# Refining an antibody against a Thoeris anti-defense 2-like protein

The surface covered by this antibody Fv is a stretch of β-strands rich in lysine and arginine, with a hydrophobic patch and flanking loops alongside. It belongs to a Thoeris anti-defense 2-like domain-containing protein from Eubacterium.

Target sequence: MNIQEATKASIETGKLMVRKDDPFNRKGISEIRINPTDGPDCCVIHVVKNGKEVRRQRCWNPQAADLVSEEWILVD

Starting design: VH: QVQLQESGPGLVKPSETLSLTCAVSGYSISLILLVGWIRQPPGKGLEWIGSILYRRSPSYNPSLKSRVTISVDTSKNQFSLKLSSVTAADTAVYYCAGDEVDGDGKINWGQGTLVTVSS VL: QSVLTQPPSVSAAPGQKVTISCSGSSSDSFRFYVSWYQQLPGTAPKLLIYDDNKRDSGIPDRFSGSKSGTSATLGITGLQTGDEADYYCGTYEDDNVMVFGGGTKLEIK

In silico complex, binder last:
Amino acid sequence: MNIQEATKASIETGKLMVRKDDPFNRKGISEIRINPTDGPDCCVIHVVKNGKEVRRQRCWNPQAADLVSEEWILVD
Amino acid sequence: QVQLQESGPGLVKPSETLSLTCAVSGYSISLILLVGWIRQPPGKGLEWIGSILYRRSPSYNPSLKSRVTISVDTSKNQFSLKLSSVTAADTAVYYCAGDEVDGDGKINWGQGTLVTVSS
Amino acid sequence: QSVLTQPPSVSAAPGQKVTISCSGSSSDSFRFYVSWYQQLPGTAPKLLIYDDNKRDSGIPDRFSGSKSGTSATLGITGLQTGDEADYYCGTYEDDNVMVFGGGTKLEIK
């Protein structure tokens, strides 16, 4: 999915967005999950390592690669 | 195994800018999840200065936020600290730290460098 | 940002055991992992415990960690004179804020 499609689907389902082509996203090791909110926290970053959330940061600053990627998926 | 080494002047005059560099070896800084700086004034505890998560948005200690900048230079495999308008209260051992993406959640620390703020 | 409170000092004889507490001031304290560090005089902090209760490589099993609610504990058994050091708890909060306890001096008497 592109970012627009993934954002709409994320809002509808409550699932978080992952960009599969991000080199920081390593299956089963490290995963950067985005919660696209409309609130004052903006989009929220959740960092998951080995199935556990280890970091959370508000106000995600996307890079151009994030905006143009067609490799967005949803995860629980 | 990632290794971190601080470098910079050991003496800084009051009102000037403290500037330190952390050299990263054994790992690409572009794959380090979090880089940061911690300091310890003589005889005192550990104080977090700031960090950069995922090479994007820095977070800074609110008590230092107006004076601190942390930046990453991927071409040199380094990250840096600048602390402006220093006083004697900024005298401390400064540590760089990093958390690699495929690590098991550990923070790797540098050896530390003493910076003295004195006339 | 929360405050992590540790006792200023603890003491025990060689071969005995101690616990060092770390209490968070917020109901959200310890939402993320707790780590414990040993600092020998004149040295950098050394990681002992990460992920609440996991020992770093080379750390003997007489060091242990636990977490319950807003409280964390470092346990040290079979105390040796080389264990005399400052001990810090640390954790993350939202927005990757790092918080450290004030430190606990362990004296071996």
């Amino acid at each position: 999915m592109n970012i627009q499609e993934a954002t709409k689907a994320s809002i509808e389902t409550g699932k978080l967005m992952v960009r599969k082509d991000d080199p920081f996203n390593r299956k089963g090791i490290s995963e950067i999950r985005i919660n696209p909110t409309d609130g004052p926290d903006c989009c929220v970053i959740h960092v998951v390592k080995n199935g556990k959330e280890v970091r959370r940061q508000r106000c995600w600053n996307p890079q151009a690669a994030d905006l143009v990627s067609e490799e967005w998926i949803l995860v629980d | 195994q990632v290794q971190l080494q601080e470098s910079g002047p050991g003496l800084v005059k009051p009102s000037e800018t403290l500037s330190l560099t952390c050299a990263v070896s054994g790992y690409s800084i572009s794959l380090i999840l979090l880089v940061g700086w911690i300091r310890q004034p003589p005889g005192k505890g550990l104080e977090w200065i700031g960090s950069i998560l995922y090479r994007r948005s820095p977070s800074y200690n609110p008590s230092l936020k107006s004076r601190v900048t942390i930046s990453v230079d991927t071409s040199k495999n380094q990250f840096s600290l600048k602390l402006s308008s220093v006083t004697a209260a900024d005298t401390a051992v400064y540590y760089c730290a990093g958390d690699e993406v495929d690590g098991d959640g550990k923070i790797n620390w540098g050896q530390g460098t003493l910076v003295t703020v004195s006339s | 940002q929360s405050v992590l409170t540790q006792p200023p000092s603890v003491s025990a004889a060689p071969g005995q055991k101690v616990t060092i507490s770390c209490s968070g001031s917020s109901s959200d304290s310890f939402r993320f992992y707790v780590s414990w560090y040993q600092q020998l005089p004149g040295t950098a902090p050394k990681l002992l415990i990460y992920d609440d209760n996991k020992r770093d490589s080379g750390i003997p099993d007489r060091f242990s960690g636990s977490k319950s609610g807003t409280s964390a504990t470092l346990g040290i058994t079979g105390l040796q004179t080389g264990d005399e050091a400052d001990y810090y708890c640390g954790t993350y909060e939202d927005d990757n804020v790092m918080v450290f306890g004030g430190g606990t001096k362990l004296e071996i008497k």

Antibody residues carry HC or LC, for heavy or light chain, and are numbered sequentially along each chain; unprefixed residues are the target's. At the outset, the heavy chain covers F24, I32 and V47, while the light chain follows the strand from K52 to R58. All structures and binding effects here are computed predictions, not experimental findings.

## 1. HC S57N

Introduce HC S57N and predicted binding improves. The serine in CDR-H2 hydrogen-bonds to N61 and, through backbone, to Q57. Asparagine settles against I45, Q57, W60 and N61 and bonds to the backbone of C59 and N61, while its neighbours gain backbone hydrogen bonds too. The longer amide probably seats the whole loop better. This mutant becomes the current lead.

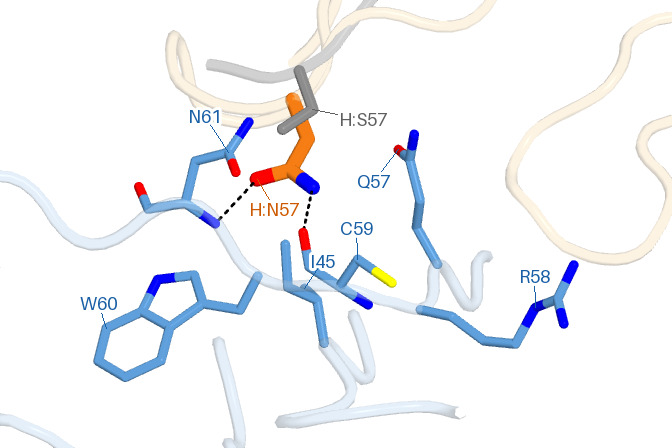
HC S57N, with the old side chain gray, the new one orange, and target I45 and Q57 through N61 blue. Only one of the repeated predictions is pictured each time, with dashes for its possible hydrogen bonds; the text counts only contacts that most of the models share.

## 2. HC I29V

When HC I29V is modeled, the complex is essentially unaffected. Neither side chain at this CDR-H1 position keeps in contact with the target, so one methyl group apparently matters little. The current lead stays.

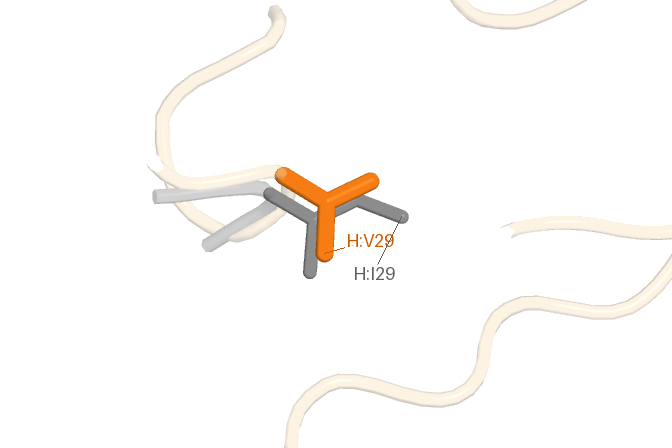
HC I29V, with no target residue near enough to draw.

## 3. LC R31P

Predicted binding by the LC R31P mutant resembles that of the current lead. The arginine in CDR-L1 pairs with E53 but also sits near the positive R56. Proline gives up both the attraction and the repulsion, which may cancel. The mutation is not kept.

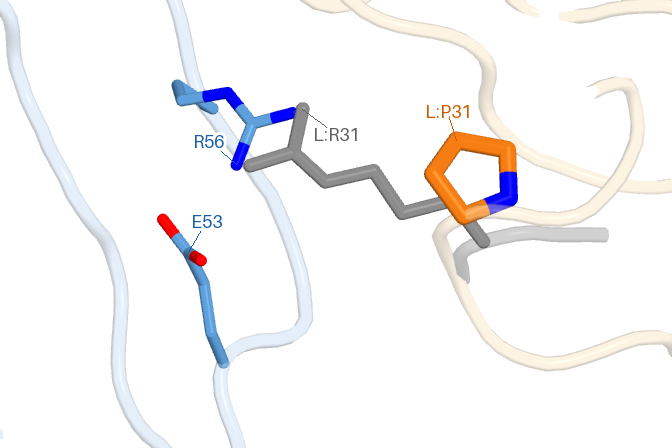
LC R31P beside target E53 and R56.

## 4. HC L31W + HC S59D

Introduce HC L31W + HC S59D and what you get is a steep decline in predicted binding. Tryptophan rests on P23 as leucine did, and aspartate hydrogen-bonds to Q57, which serine only grazed. Nearby, HC R55 and HC R56 lose backbone hydrogen bonds to Q63 and N61. CDR-H2 may be displaced, though neither mutation can be blamed alone. Both are dropped.

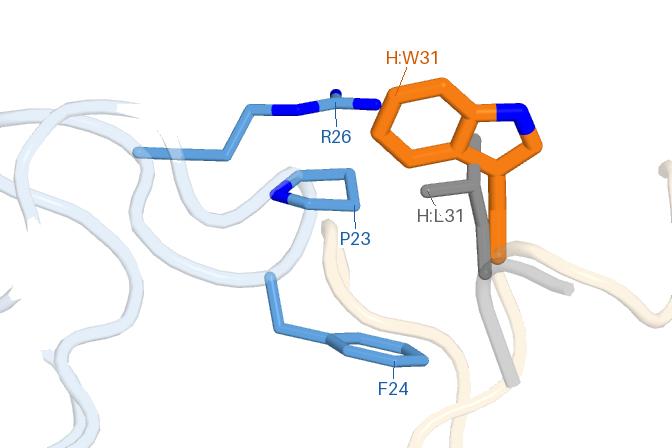
HC L31W with target P23, F24 and R26.

## 5. HC Y54R

When HC Y54R is modeled, the complex is destabilized. The tyrosine in CDR-H2 hydrogen-bonds to D22 and lies against F24 and I32. Arginine still touches that hydrophobic pair and forms salt bridges with D22 and D66, but it approaches R19, and its neighbours lose hydrogen bonds to Q63. A charge here seems to cost more than it earns, so the current lead stands.

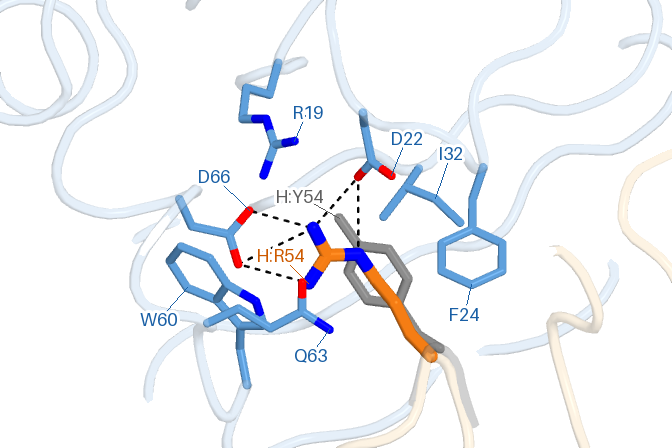
HC Y54R among target R19, D22, F24, I32, Q63 and D66.

## 6. HC S30Y + LC N96H

Predicted binding by the HC S30Y + LC N96H mutant trails that of the current lead. The serine brushes F24, whereas tyrosine finds no lasting partner. In CDR-L3, histidine trades the asparagine's hydrogen bonds with R55 and the R56 backbone for a bond to Q57, and HC N57 slips off I45. Looser pairing with the strand may contribute. Neither mutation is kept.

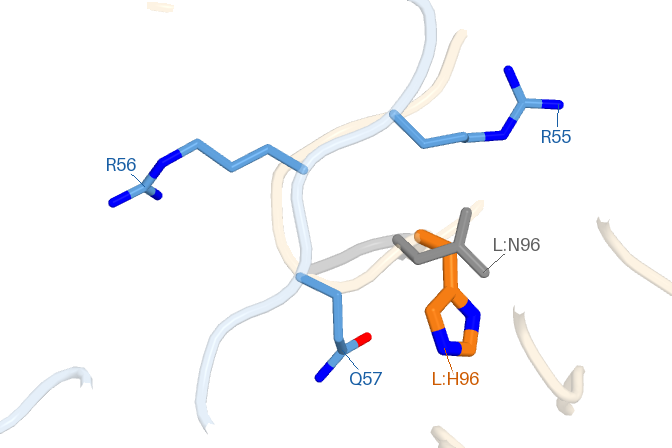
LC N96H alongside target R55, R56 and Q57.

## 7. HC I32L + LC Y92F

Introduce HC I32L + LC Y92F and computed binding improves. HC residue 32 only skims F24 in either form. In CDR-L3, phenylalanine stays against R55 without the tyrosine's hydrogen bond, suggesting that the hydroxyl is dispensable. These contacts do not explain the gain or tell us which mutation supplies it. Both join the current lead.

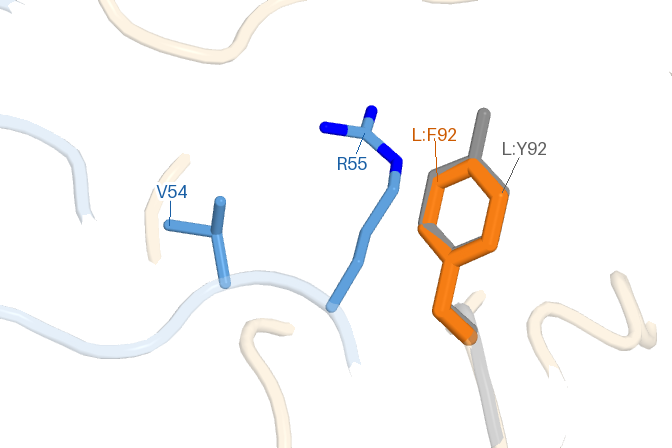
LC Y92F next to target V54 and R55.

## 8. HC Y54V + HC P58R

When HC Y54V + HC P58R is modeled, the complex is stabilized. Valine holds on to F24 and I32 while letting go of D22 and W60, and HC R56 picks up a salt bridge to D22. HC R58 keeps the proline's backbone hydrogen bond to Q57, and HC N57 now also bonds to the backbone of target R58. A smaller hydrophobe, a freer backbone or both may let CDR-H2 fit more closely. The pair is carried forward.

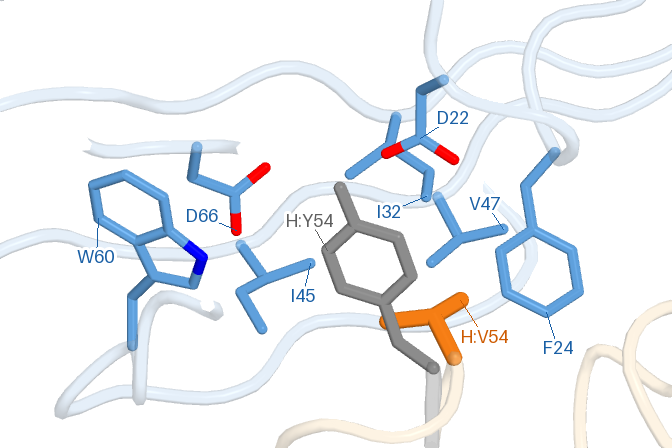
HC Y54V with target D22, F24, I32 and W60.

## 9. HC L32V + HC R55G

Predicted binding by the HC L32V + HC R55G mutant falls far behind that of the current lead. HC residue 32 remains at the fringe of F24. Glycine, however, loses the arginine's packing against F24 and its backbone bond to Q63, and both HC L33 and HC L53 come away from V47. A more flexible CDR-H2 is a plausible cause, though the mutations are not separated. Both are discarded.

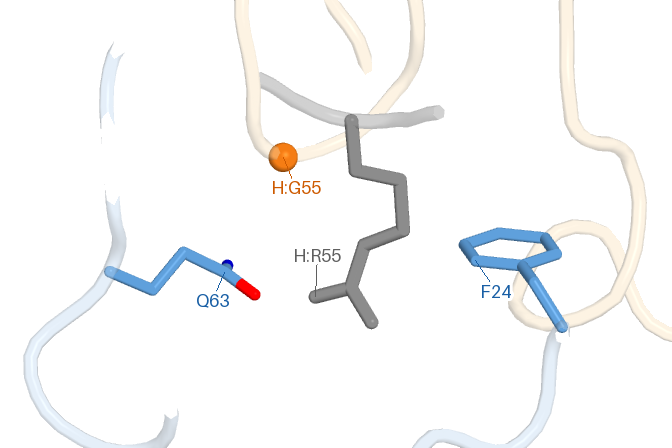
HC R55G near target F24 and Q63.

## 10. HC D99E

Introduce HC D99E and you get no real shift in predicted binding. Either acid in CDR-H3 bridges K49 and R55, whose long, flexible side chains can presumably accommodate the extra methylene. Aspartate stays.

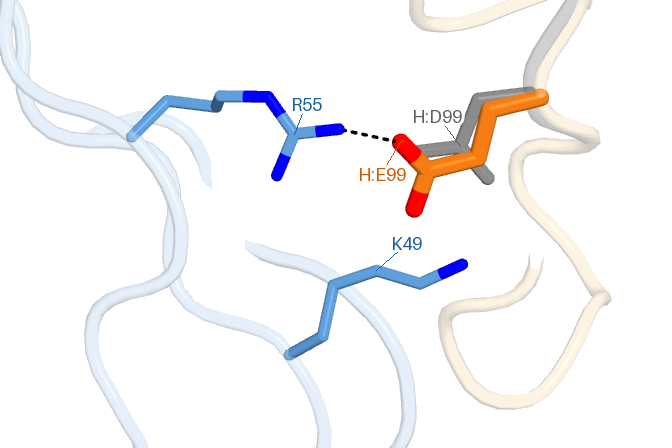
HC D99E with target K49 and R55.

## 11. HC R56Q + HC D99Y

When HC R56Q + HC D99Y is modeled, the complex is strongly destabilized. Glutamine abandons the arginine's salt bridges to D22 and D66 and its hold on Q63, lying instead against I45, W60 and N61. Tyrosine touches K49 but cannot replace the acid's pairing with K49 and R55. Lost charge complementarity, at either site or both, is the likely reason. The current lead is unchanged.

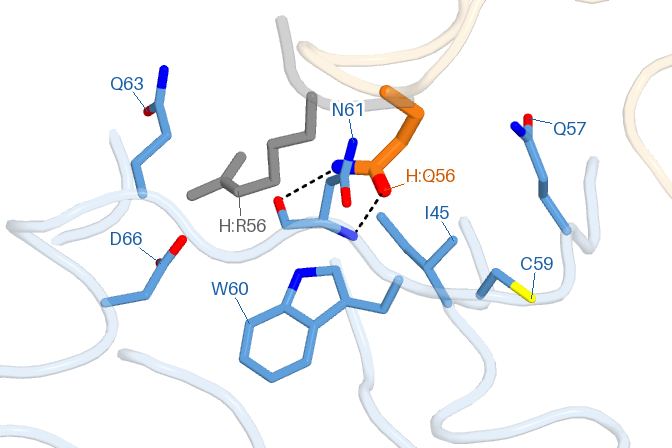
HC R56Q among target I45, W60, N61, Q63 and D66.

## 12. HC V54S + LC F92L

Computed binding by the HC V54S + LC F92L mutant trails that of the current lead. Serine keeps F24 but loses I32, and HC L33 moves from V47 and K49 to I32. Leucine still meets R55, though with no aromatic face to offer it. Either mutation could weaken the packing, and neither is retained.

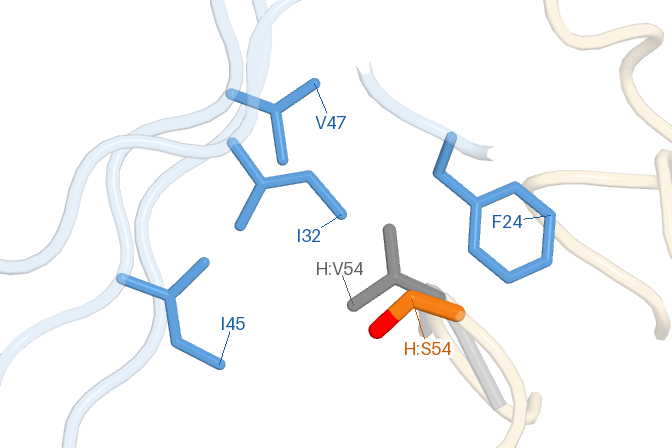
HC V54S with target F24, I32, I45 and V47.

## 13. LC Y33F

Introduce LC Y33F and predicted binding holds about level. Both rings lie on K52 and V54, so this CDR-L1 hydroxyl appears to add little. The current lead keeps its tyrosine.

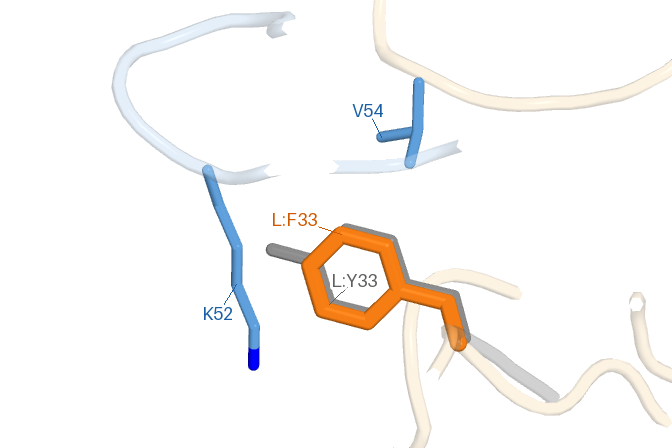
LC Y33F beside target K52 and V54.

## 14. HC L33I + HC N57E

When HC L33I + HC N57E is modeled, the complex is greatly destabilized. Isoleucine retains F24 and V47 but loses K49. Glutamate still bonds to N61, yet forfeits I45 and the backbone of R58 and C59. Unlike an amide, a carboxylate cannot donate hydrogen bonds, which may account for part of the loss. The pair is set aside.

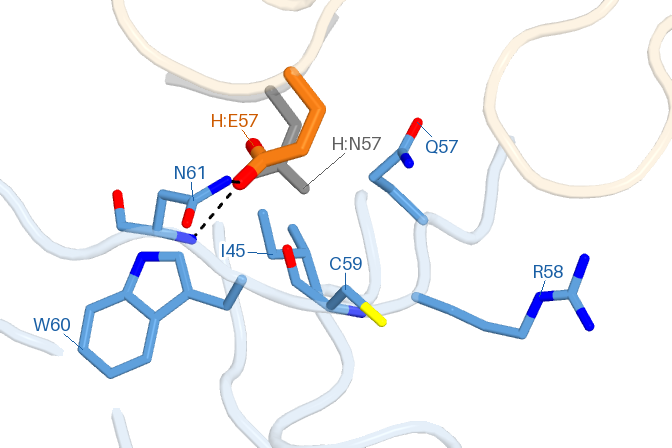
HC N57E with target I45 and Q57 through N61.

## 15. HC I107L

Predicted binding by the HC I107L mutant is much like that of the current lead. The isoleucine in CDR-H3 hardly reaches R55 and leucine makes no persistent contact, so the position looks peripheral. Isoleucine remains.

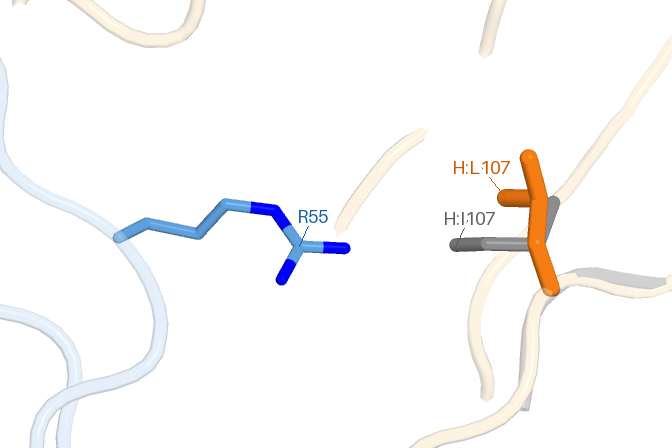
HC I107L near target R55.

## 16. HC R56G + HC N57K

Introduce HC R56G + HC N57K and predicted binding drops sharply. Glycine makes a backbone bond to N61 but surrenders D22, D66 and Q63. Lysine holds Q57, loses the asparagine's bonds along R58, C59 and N61, and brings its positive charge close to R58. Either mutation could plausibly unseat CDR-H2, and neither is adopted.

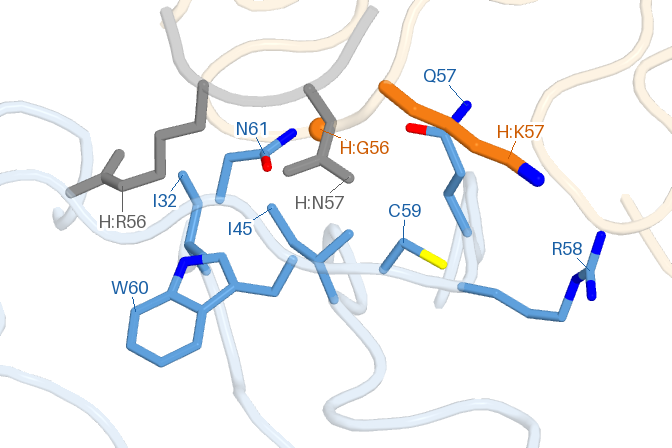
HC R56G + HC N57K with target I32, I45 and Q57 through N61.

## The resulting design

The best design is mutant 8, carrying HC I32L + HC Y54V + HC S57N + HC P58R + LC Y92F. It is predicted to bind far better than the starting antibody, and its interface is modeled with confidence.

Final design: VH: QVQLQESGPGLVKPSETLSLTCAVSGYSISLLLLVGWIRQPPGKGLEWIGSILVRRNRSYNPSLKSRVTISVDTSKNQFSLKLSSVTAADTAVYYCAGDEVDGDGKINWGQGTLVTVSS VL: QSVLTQPPSVSAAPGQKVTISCSGSSSDSFRFYVSWYQQLPGTAPKLLIYDDNKRDSGIPDRFSGSKSGTSATLGITGLQTGDEADYYCGTFEDDNVMVFGGGTKLEIK

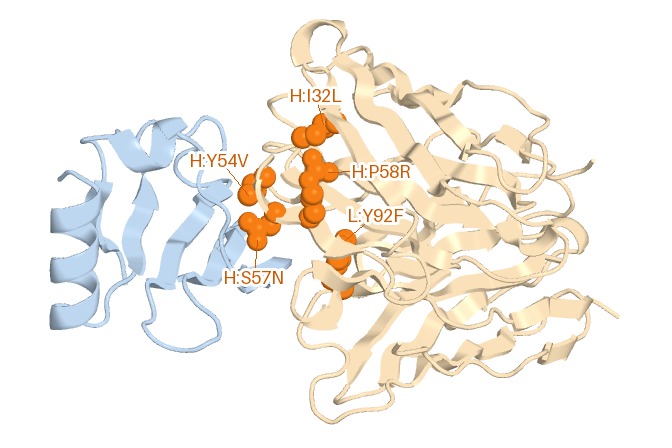
The final complex, with the target pale blue, the antibody pale orange and side chains that differ from the start as orange spheres.

## What this target wants

The predictions favor a closely seated CDR-H2. The clearest evidence is for HC N57, a neutral amide that bonds to the target's backbone. Paired mutations also point to a compact hydrophobe at HC 54 over F24 and I32, and to arginines at HC 55, against F24, and HC 56, reaching D22 and D66.

Around that loop, the favored design keeps HC L33 and HC L53 on V47 and meets basic residues with acids: aspartate or glutamate at HC 99 for K49 and R55, and the untested HC D102, LC D94 and LC D95 for R26, R56 and R58. Aromatic rings suit LC 33 and LC 92, apparently without needing a hydroxyl.

The predictions disfavor arginine at HC 54. With less certainty, because the mutations come in pairs, they also argue against serine there, a charge at HC 57, glycine at HC 55 or HC 56, and giving up the salt bridges of HC 56 and HC 99.